The target was UPF0125 protein SAMN05421721_10450, from Gammaproteobacteria.

Target sequence: MHIEIAYSGPRGQAWIQVEVPEGTTAAEAIHRSGLLERFPEMDLTTQKIGIFGRFCQPDHPVQEGDRVEIYHPARAVDEDEDDEEDD

Starting minibinder sequence: SNMLTNKQLGIIIAMNLVNAVLLDKPKKKLEKEYLEKAKKQKISEDFLDAFEDFIDEGIVDQKKIGKSDPKKEKKLKRIKKRMLRRFRKIIKKQ

This is the structural model for those sequences.
């Protein structure tokens, strides 16, 4: 089956198509894609992933035509930022 | 290739801004990073539409699963409006 994987991080971005067997999980699909080698800052133990904008567990089975999304690895704010004044 | 379509770029930027709001992550540096990405690529109405639709769909999805938070929804709408205004300025300068 064919799925897409989308990632954007500090060093670049990718949107690729991957062919995977039925029953493949989101994490397995990401590992098969080669994105972890291409973007060494990626760490699936700490980064959230999702499908079509909804969070999913790494062991969630993907479906034909899914878009697996690996969210930006930006760390939580440890210092002052304008975000407090966004409201 | 290394170049995303306008729809793809709009979606990928929106998904990460939504993630930052939902998880209370910093947004200022992320917004600046995405303005720079948009400046490097000729963006168009396809980009704007994809960006806006993704955020709007994310708000609807949170309501469907009973996880909507009015404060976060308000933040998403404000960020959407602010970023669309900034992206439109980039289009005008192209």
């Amino acid at each position: 089956m064919h799925i897409e994987i989308a990632y954007s991080g500090p060093r670049g971005q990718a949107w690729i198509q991957v062919e995977v067997p039925e029953g493949t999980t989101a994490a397995e699909a990401i590992h098969r894609s080669g994105l972890l080698e291409r973007f060494p800052e990626m760490d699936l133990t700490t980064q959230k992933i999702g499908i079509f904008g909804r969070f999913c567990q790494p062991d969630h089975p993907v479906q034909e035509g899914d878009r697996v999304e690996i969210y930006h690895p930006a760390r939580a704010v440890d210092e002052d930022e304008d975000d407090e004044e966004d409201d | 290739s290394n170049m995303l379509t306008n729809k793809q770029l709009g979606i990928i930027i929106a998904m990460n801004l939504v993630n930052a709001v939902l998880l209370d992550k910093p947004k200022k540096k992320l917004e600046k990073e995405y303005l720079e990405k948009a400046k490097k690529q000729k963006i168009s109405e396809d980009f704007l539409d994809a960006f806006e639709d993704f955020i709007d769909e994310g708000i609807v999805d949170q309501k469907k699963i009973g996880k909507s938070d009015p404060k976060k929804e308000k933040k998403l709408k404000r960020i959407k409006k602010r970023m669309l205004r900034r992206f439109r300025k980039i289009i005008k300068k192209q």

All structures and binding effects here were computed from modelled interfaces, and none was measured.

## Mutant 1: glutamine 8 to phenylalanine

Gln8, in the binder's first helix, lay against target Trp15. Binding was evaluated for a swap to phenylalanine, which was predicted to hurt it. The mutant could not be placed reliably on the target, perhaps because a rigid ring did not fit where the flexible amide had. The starting design remained the parent.

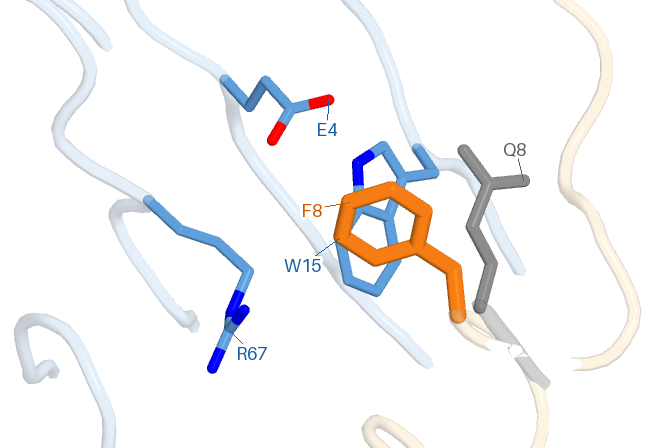
Glutamine 8 (gray) to phenylalanine (orange), with the mutant laid onto the parent's pose and target Glu4, Trp15 and Arg67 in blue. Here and below, any dashes link polar atoms that lie close in one sampled model; only those that persist from model to model count as bonds in the text.

## Mutant 2: lysine 27 to threonine

Binder Lys27, in the loop after helix 1, formed a salt bridge with target Asp83. Relative to the parent, threonine seemed in the model to favor complex formation strongly. Thr27 only grazed target Asp82, and binder Asn2 lost its hydrogen bond to target Arg38. These losses did not explain the gain, though a shorter side chain may have suited the loop. This mutant became the parent.

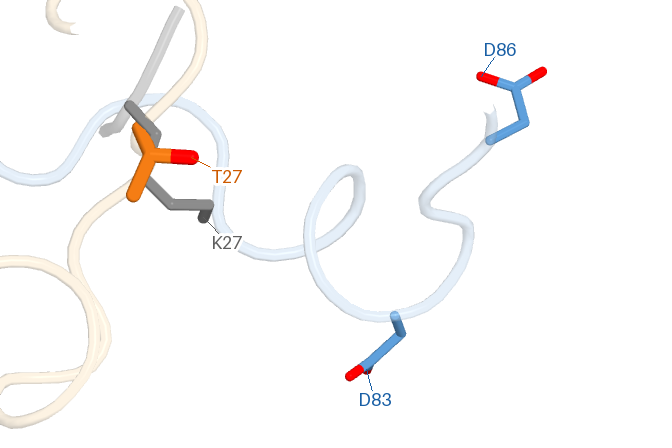
Lysine 27 to threonine, with target Asp83 and Asp86.

## Mutant 3: glutamate 33 to isoleucine

Glu33, in binder helix 2, brushed target Gly9, Pro10 and His72. The isoleucine mutant was expected to bind on par with the parent and was not kept. Ile33 had no lasting contact. Elsewhere, binder Leu30 replaced Pro26 against target Val77, binder Tyr34 hydrogen-bonded to target Ser8, and binder Arg78 paired with target Asp87, apparently without net benefit.

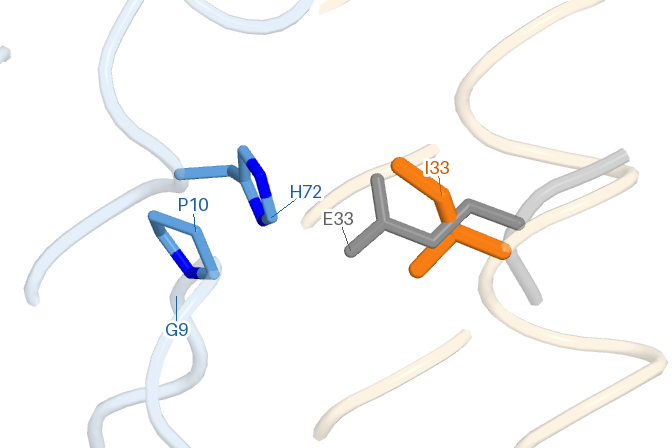
Glutamate 33 to isoleucine, with target Gly9, Pro10 and His72.

## Mutant 4: isoleucine 11 to tryptophan

Ile11, in binder helix 1, rested on target Trp15. From what the model said, tryptophan here likely diminished binding a great deal. No dependable bound arrangement emerged, suggesting that an indole was too bulky for the space beside the target's own ring. The swap was dropped.

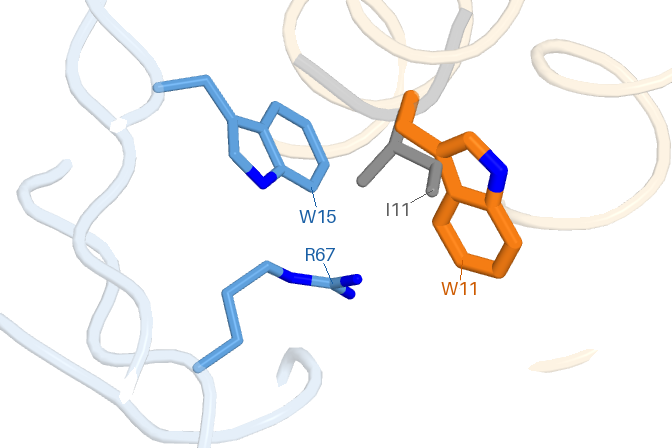
Isoleucine 11 to tryptophan, with target Trp15 and Arg67.

## Mutant 5: isoleucine 65 to asparagine

Ile65, in binder helix 3, lightly touched target Arg54. When asparagine was introduced, the predicted complex was weaker, and the parent stayed. Asn65 kept the same faint touch, so the contacts did not account for the loss. Asparagine's poorer fit in helices may have contributed.

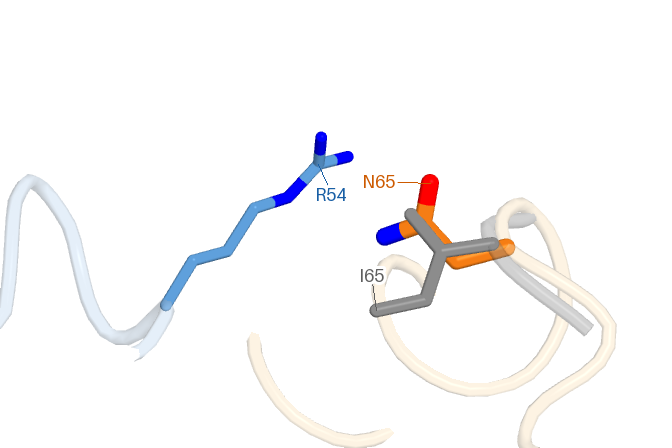
Isoleucine 65 to asparagine, with target Arg54.

## Mutant 6: phenylalanine 54 to isoleucine

Phe54, in binder helix 3, sat against target Gly53 and Glu69. The swap to isoleucine was evaluated and hurt computed binding. Ile54 held no steady contact, binder Met15 left target Ala6, and binder Asn16 stopped packing against target His72, although binder Lys25 reached target Ala74. The branched side chain probably lacked the ring's reach. The parent was retained.

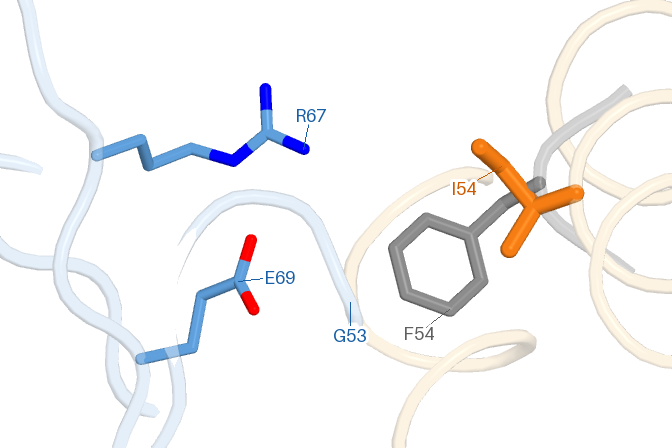
Phenylalanine 54 to isoleucine, with target Gly53, Arg67 and Glu69.

## Mutant 7: phenylalanine 54 to tyrosine

The same binder ring, lying on target Gly53 and Glu69, was next swapped for tyrosine. Relative to the parent, this seemed to favor the modelled complex. Tyr54 kept the packing and added a hydrogen bond to target Glu69, while binder Ile11 and Met15 picked up target Arg67 and Tyr7, respectively. The hydroxyl likely gave the carboxylate a partner without sacrificing the ring's fit. The swap was carried forward.

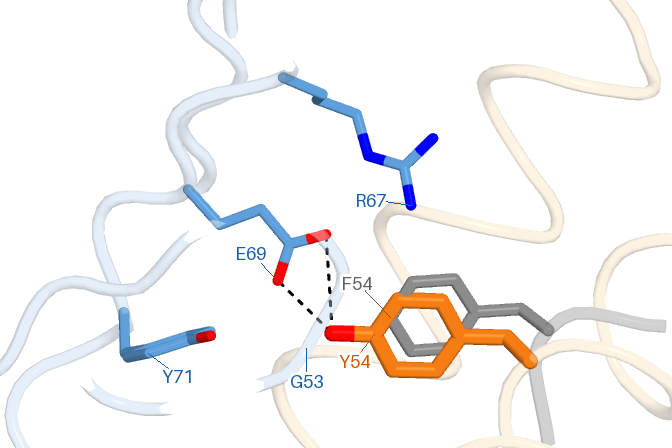
Phenylalanine 54 to tyrosine, with target Gly53, Arg67, Glu69 and Tyr71.

## Mutant 8: leucine 4 to arginine

Leu4, in the binder's opening loop, leaned on target Gln13. The arginine mutant was predicted to bind far more weakly than the parent and was set aside. Its position on the target was uncertain. A long, charged side chain may have been a poor substitute for compact nonpolar packing.

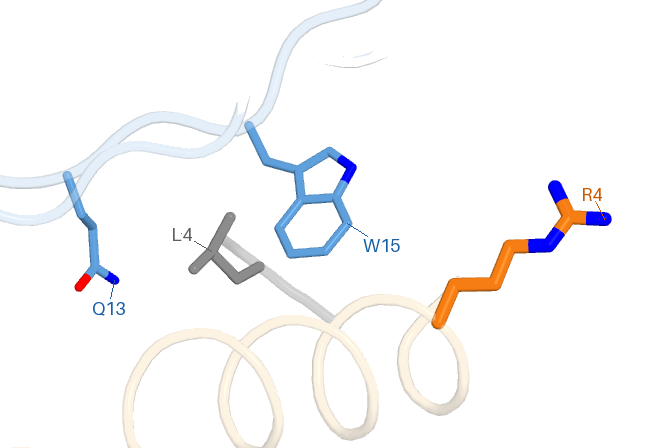
Leucine 4 to arginine, with the mutant laid onto the parent's pose beside target Gln13 and Trp15.

## Mutant 9: lysine 25 to phenylalanine

Binder Lys25, in the loop after helix 1, skimmed target Ala74 and Val77. According to the model, phenylalanine likely diminished binding. Phe25 settled against target Ala74, but the binder as a whole shifted, so the local contact may have come at the expense of the wider fit. The parent was unchanged.

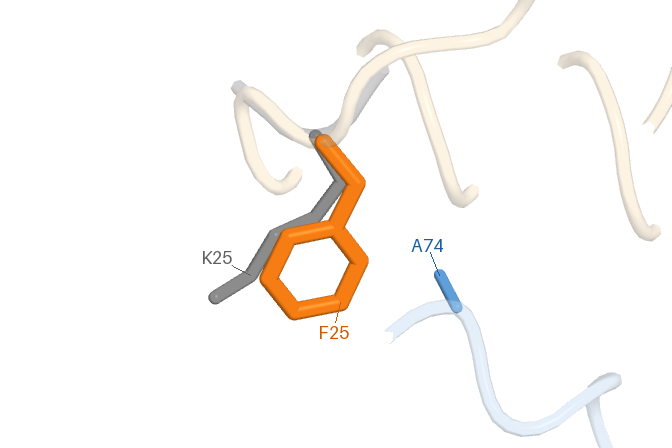
Lysine 25 to phenylalanine, with the parent laid onto the new pose beside target Ala74.

## Mutant 10: arginine 85 to isoleucine

Arg85, in binder helix 4, had no persistent contact with the target. When isoleucine took its place, the computed complex was weaker. Ile85 made no stable contact either, leaving the result unexplained, though losing a positive charge might have reduced attraction to the target's acidic tail. The swap was not kept.

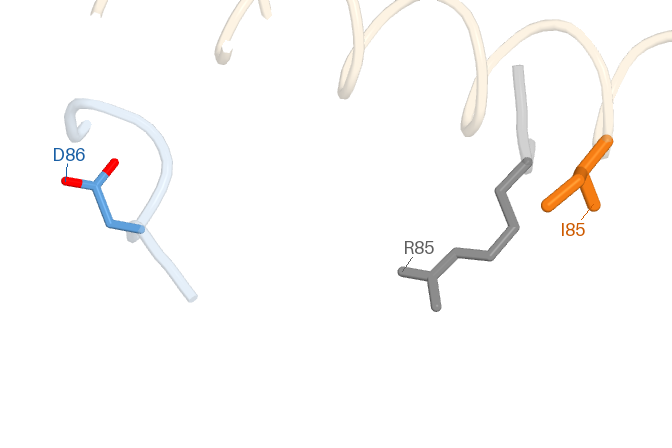
Arginine 85 to isoleucine, with target Asp86.

## Mutant 11: tyrosine 54 to alanine

Binder Tyr54 lay against target Gly53 and Glu69 and hydrogen-bonded to the latter. Binding was evaluated for alanine, which was predicted to hurt it severely. The model found no convincing placement for the mutant. A methyl group presumably could replace neither the ring's surface nor its hydroxyl, and tyrosine stayed.

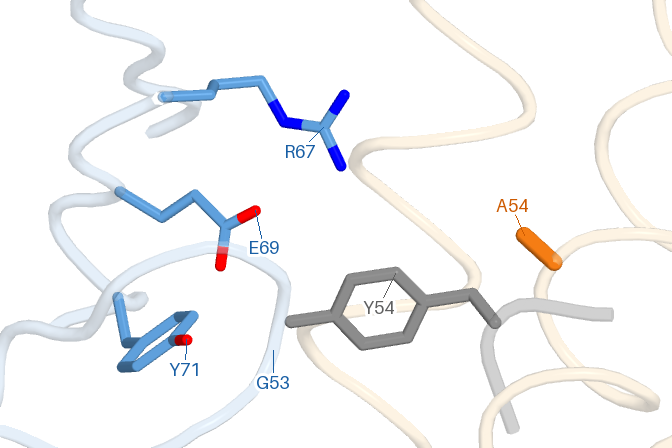
Tyrosine 54 to alanine, with target Gly53, Arg67, Glu69 and Tyr71.

## Mutant 12: leucine 23 to proline

Leu23, late in binder helix 1, packed against target Lys48 and Phe55. Compared with the parent, proline seemed to disfavor the modelled complex sharply. Pro23 lost that packing, binder Leu22 left target Phe55, and binder Tyr54 left target Gly53. Binder Asn16 also lost a hydrogen bond to the backbone of target Ser8. Proline probably distorted the helix end as well as removing nonpolar surface, and it was discarded.

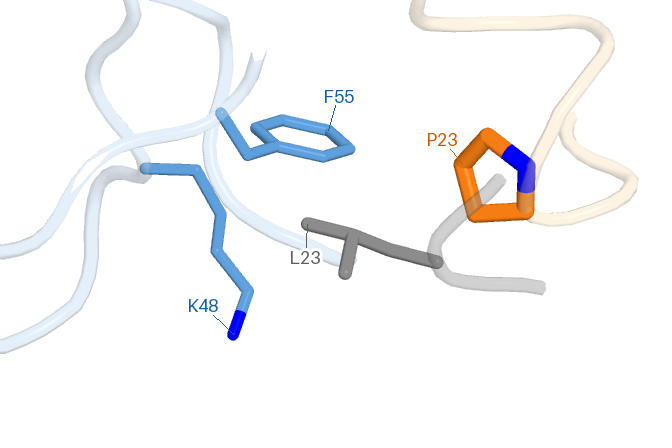
Leucine 23 to proline, with target Lys48 and Phe55.

## Mutant 13: asparagine 19 to alanine

Asn19, in binder helix 1, nestled against target Phe55 and Tyr71. The alanine mutant was expected to bind much more strongly than the parent. Ala19 touched the same rings, although binder Ile11 lost target Arg67 and binder Tyr54 lost target Gly53. Alanine likely avoided the cost of burying a polar amide against aromatic residues, and it may have steadied the helix. This mutant became the parent.

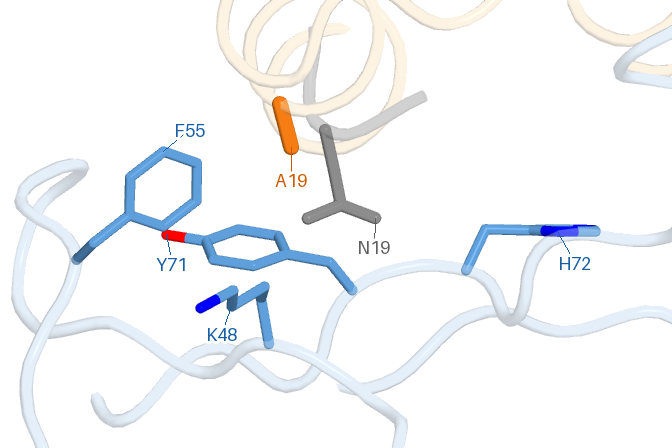
Asparagine 19 to alanine, with target Lys48, Phe55, Tyr71 and His72.

## Mutant 14: asparagine 2 to aspartate

Asn2, near the binder's N-terminus, made only glancing contact with target Gln13 and Arg38. From what the model said, aspartate likely had no effect on binding. Asp2 found no steady partner, not even target Arg38, perhaps because the chain end was too mobile. The parent stayed.

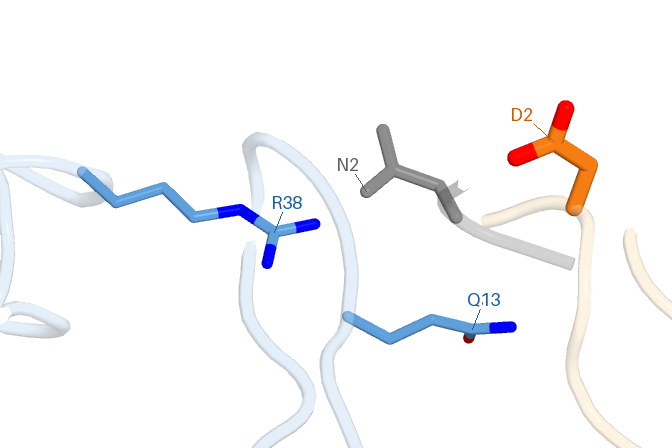
Asparagine 2 to aspartate, with target Gln13 and Arg38.

## Mutant 15: tyrosine 34 to aspartate

Tyr34, in binder helix 2, hydrogen-bonded to target Ser8. With aspartate introduced, the predicted complex was far weaker. Asp34 made no lasting contact, the binder shifted, and binder Asp61 lost its packing and salt bridge with target Arg54. The long aromatic side chain may have helped set the binder's orientation. The swap was dropped.

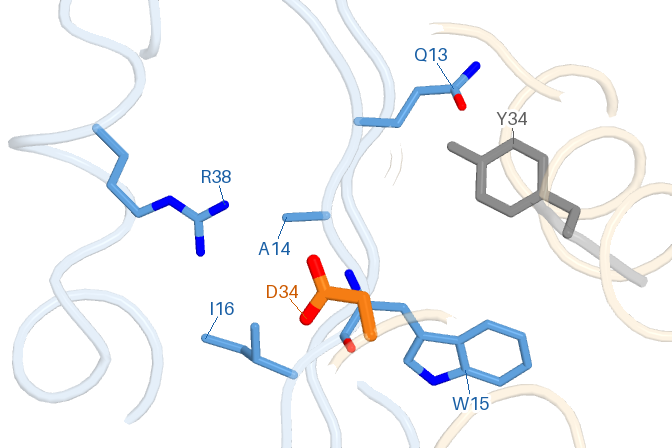
Tyrosine 34 to aspartate, with the parent laid onto the new pose beside target Gln13, Ala14, Trp15, Ile16 and Arg38.

## Mutant 16: glutamine 8 to valine

Binder Gln8 still rested on target Trp15. The swap to valine was evaluated and hurt predicted binding badly, so glutamine stayed. Val8 kept that contact and binder Ile12 gained target Gln13, but binder Asn16 lost its hydrogen bond to the backbone of target Ser8. Together with the phenylalanine result, this suggested that hydrophobicity could not replace glutamine's flexible, polar, helix-friendly side chain.

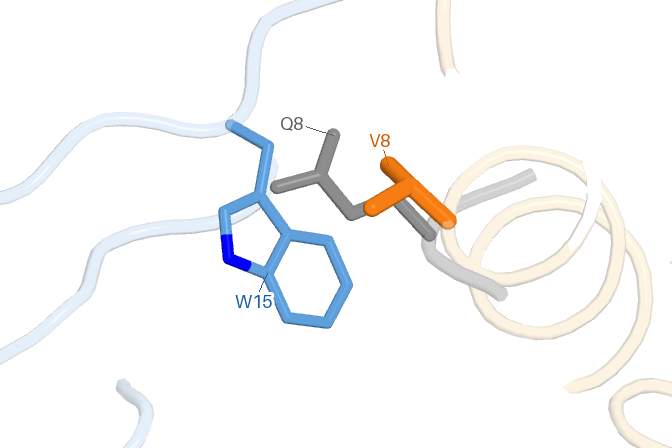
Glutamine 8 to valine, with target Trp15.

## Mutant 17: asparagine 2 to histidine

Binder Asn2, just within reach of target Gln13 and Arg38, was swapped for histidine. Relative to the parent, this seemed to leave modelled complex formation unaffected. His2 had no stable contact, and a new salt bridge between binder Lys29 and target Asp80 brought no evident gain. As with aspartate, the position appeared to contribute little, and the swap was not kept.

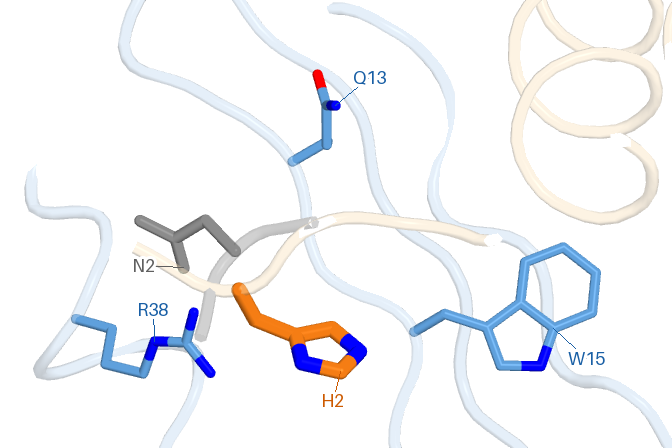
Asparagine 2 to histidine, with target Gln13, Trp15 and Arg38.

## The best design and what the predictions favored

The best design was mutant 13, which combined lysine 27 to threonine, phenylalanine 54 to tyrosine and asparagine 19 to alanine. Its interface was modelled with confidence, and it was predicted to bind far better than the start.

Final sequence: SNMLTNKQLGIIIAMNLVAAVLLDKPTKKLEKEYLEKAKKQKISEDFLDAFEDYIDEGIVDQKKIGKSDPKKEKKLKRIKKRMLRRFRKIIKKQ

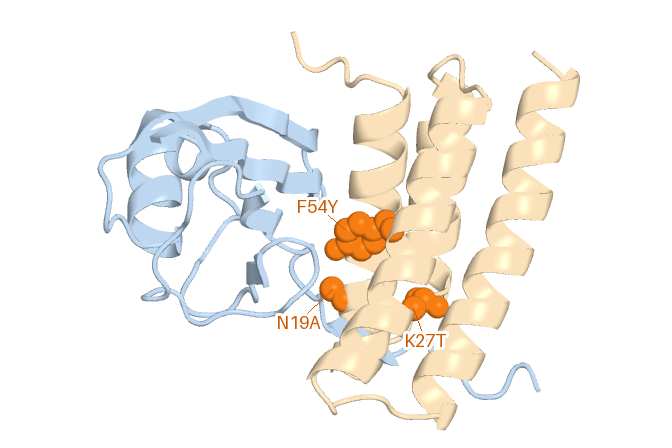
The whole final complex, with the target pale blue, the binder pale orange and the side chains that differ from the start as orange spheres.

The predictions favored a binder whose first helix presented a largely nonpolar face to the target's aromatic residues. Binder Gln8, Ile11 and Ile12 covered target Trp15, while binder Met15, Ala19, Leu22 and Leu23 covered the patch around target Tyr71 and Phe55. Between them, binder Asn16 hydrogen-bonded to the target backbone at Ser8 and His72. Among the residues tried, the model preferred flexible glutamine at binder position 8, medium-sized aliphatic side chains at 4, 11, 23 and 65, and small, nonpolar alanine at 19.

Beyond that helix, the predictions favored tyrosines at binder positions 34 and 54, long enough to hydrogen-bond to target Ser8 and Glu69. Binder Asp61 paired with target Arg54, and binder Lys75 and Arg78 with the target's acidic tail, though these positions were never swapped. Threonine at binder position 27 and arginine at 85 were preferred for reasons the contacts left unclear, while positions 2 and 33 tolerated the swaps tried.

The changes to avoid in the binder, by these predictions, were bulky rings at 8, 11 or 25, valine at 8, arginine at 4, asparagine at 19 or 65, proline at 23, and loss of the aromatic ring at 34 or 54.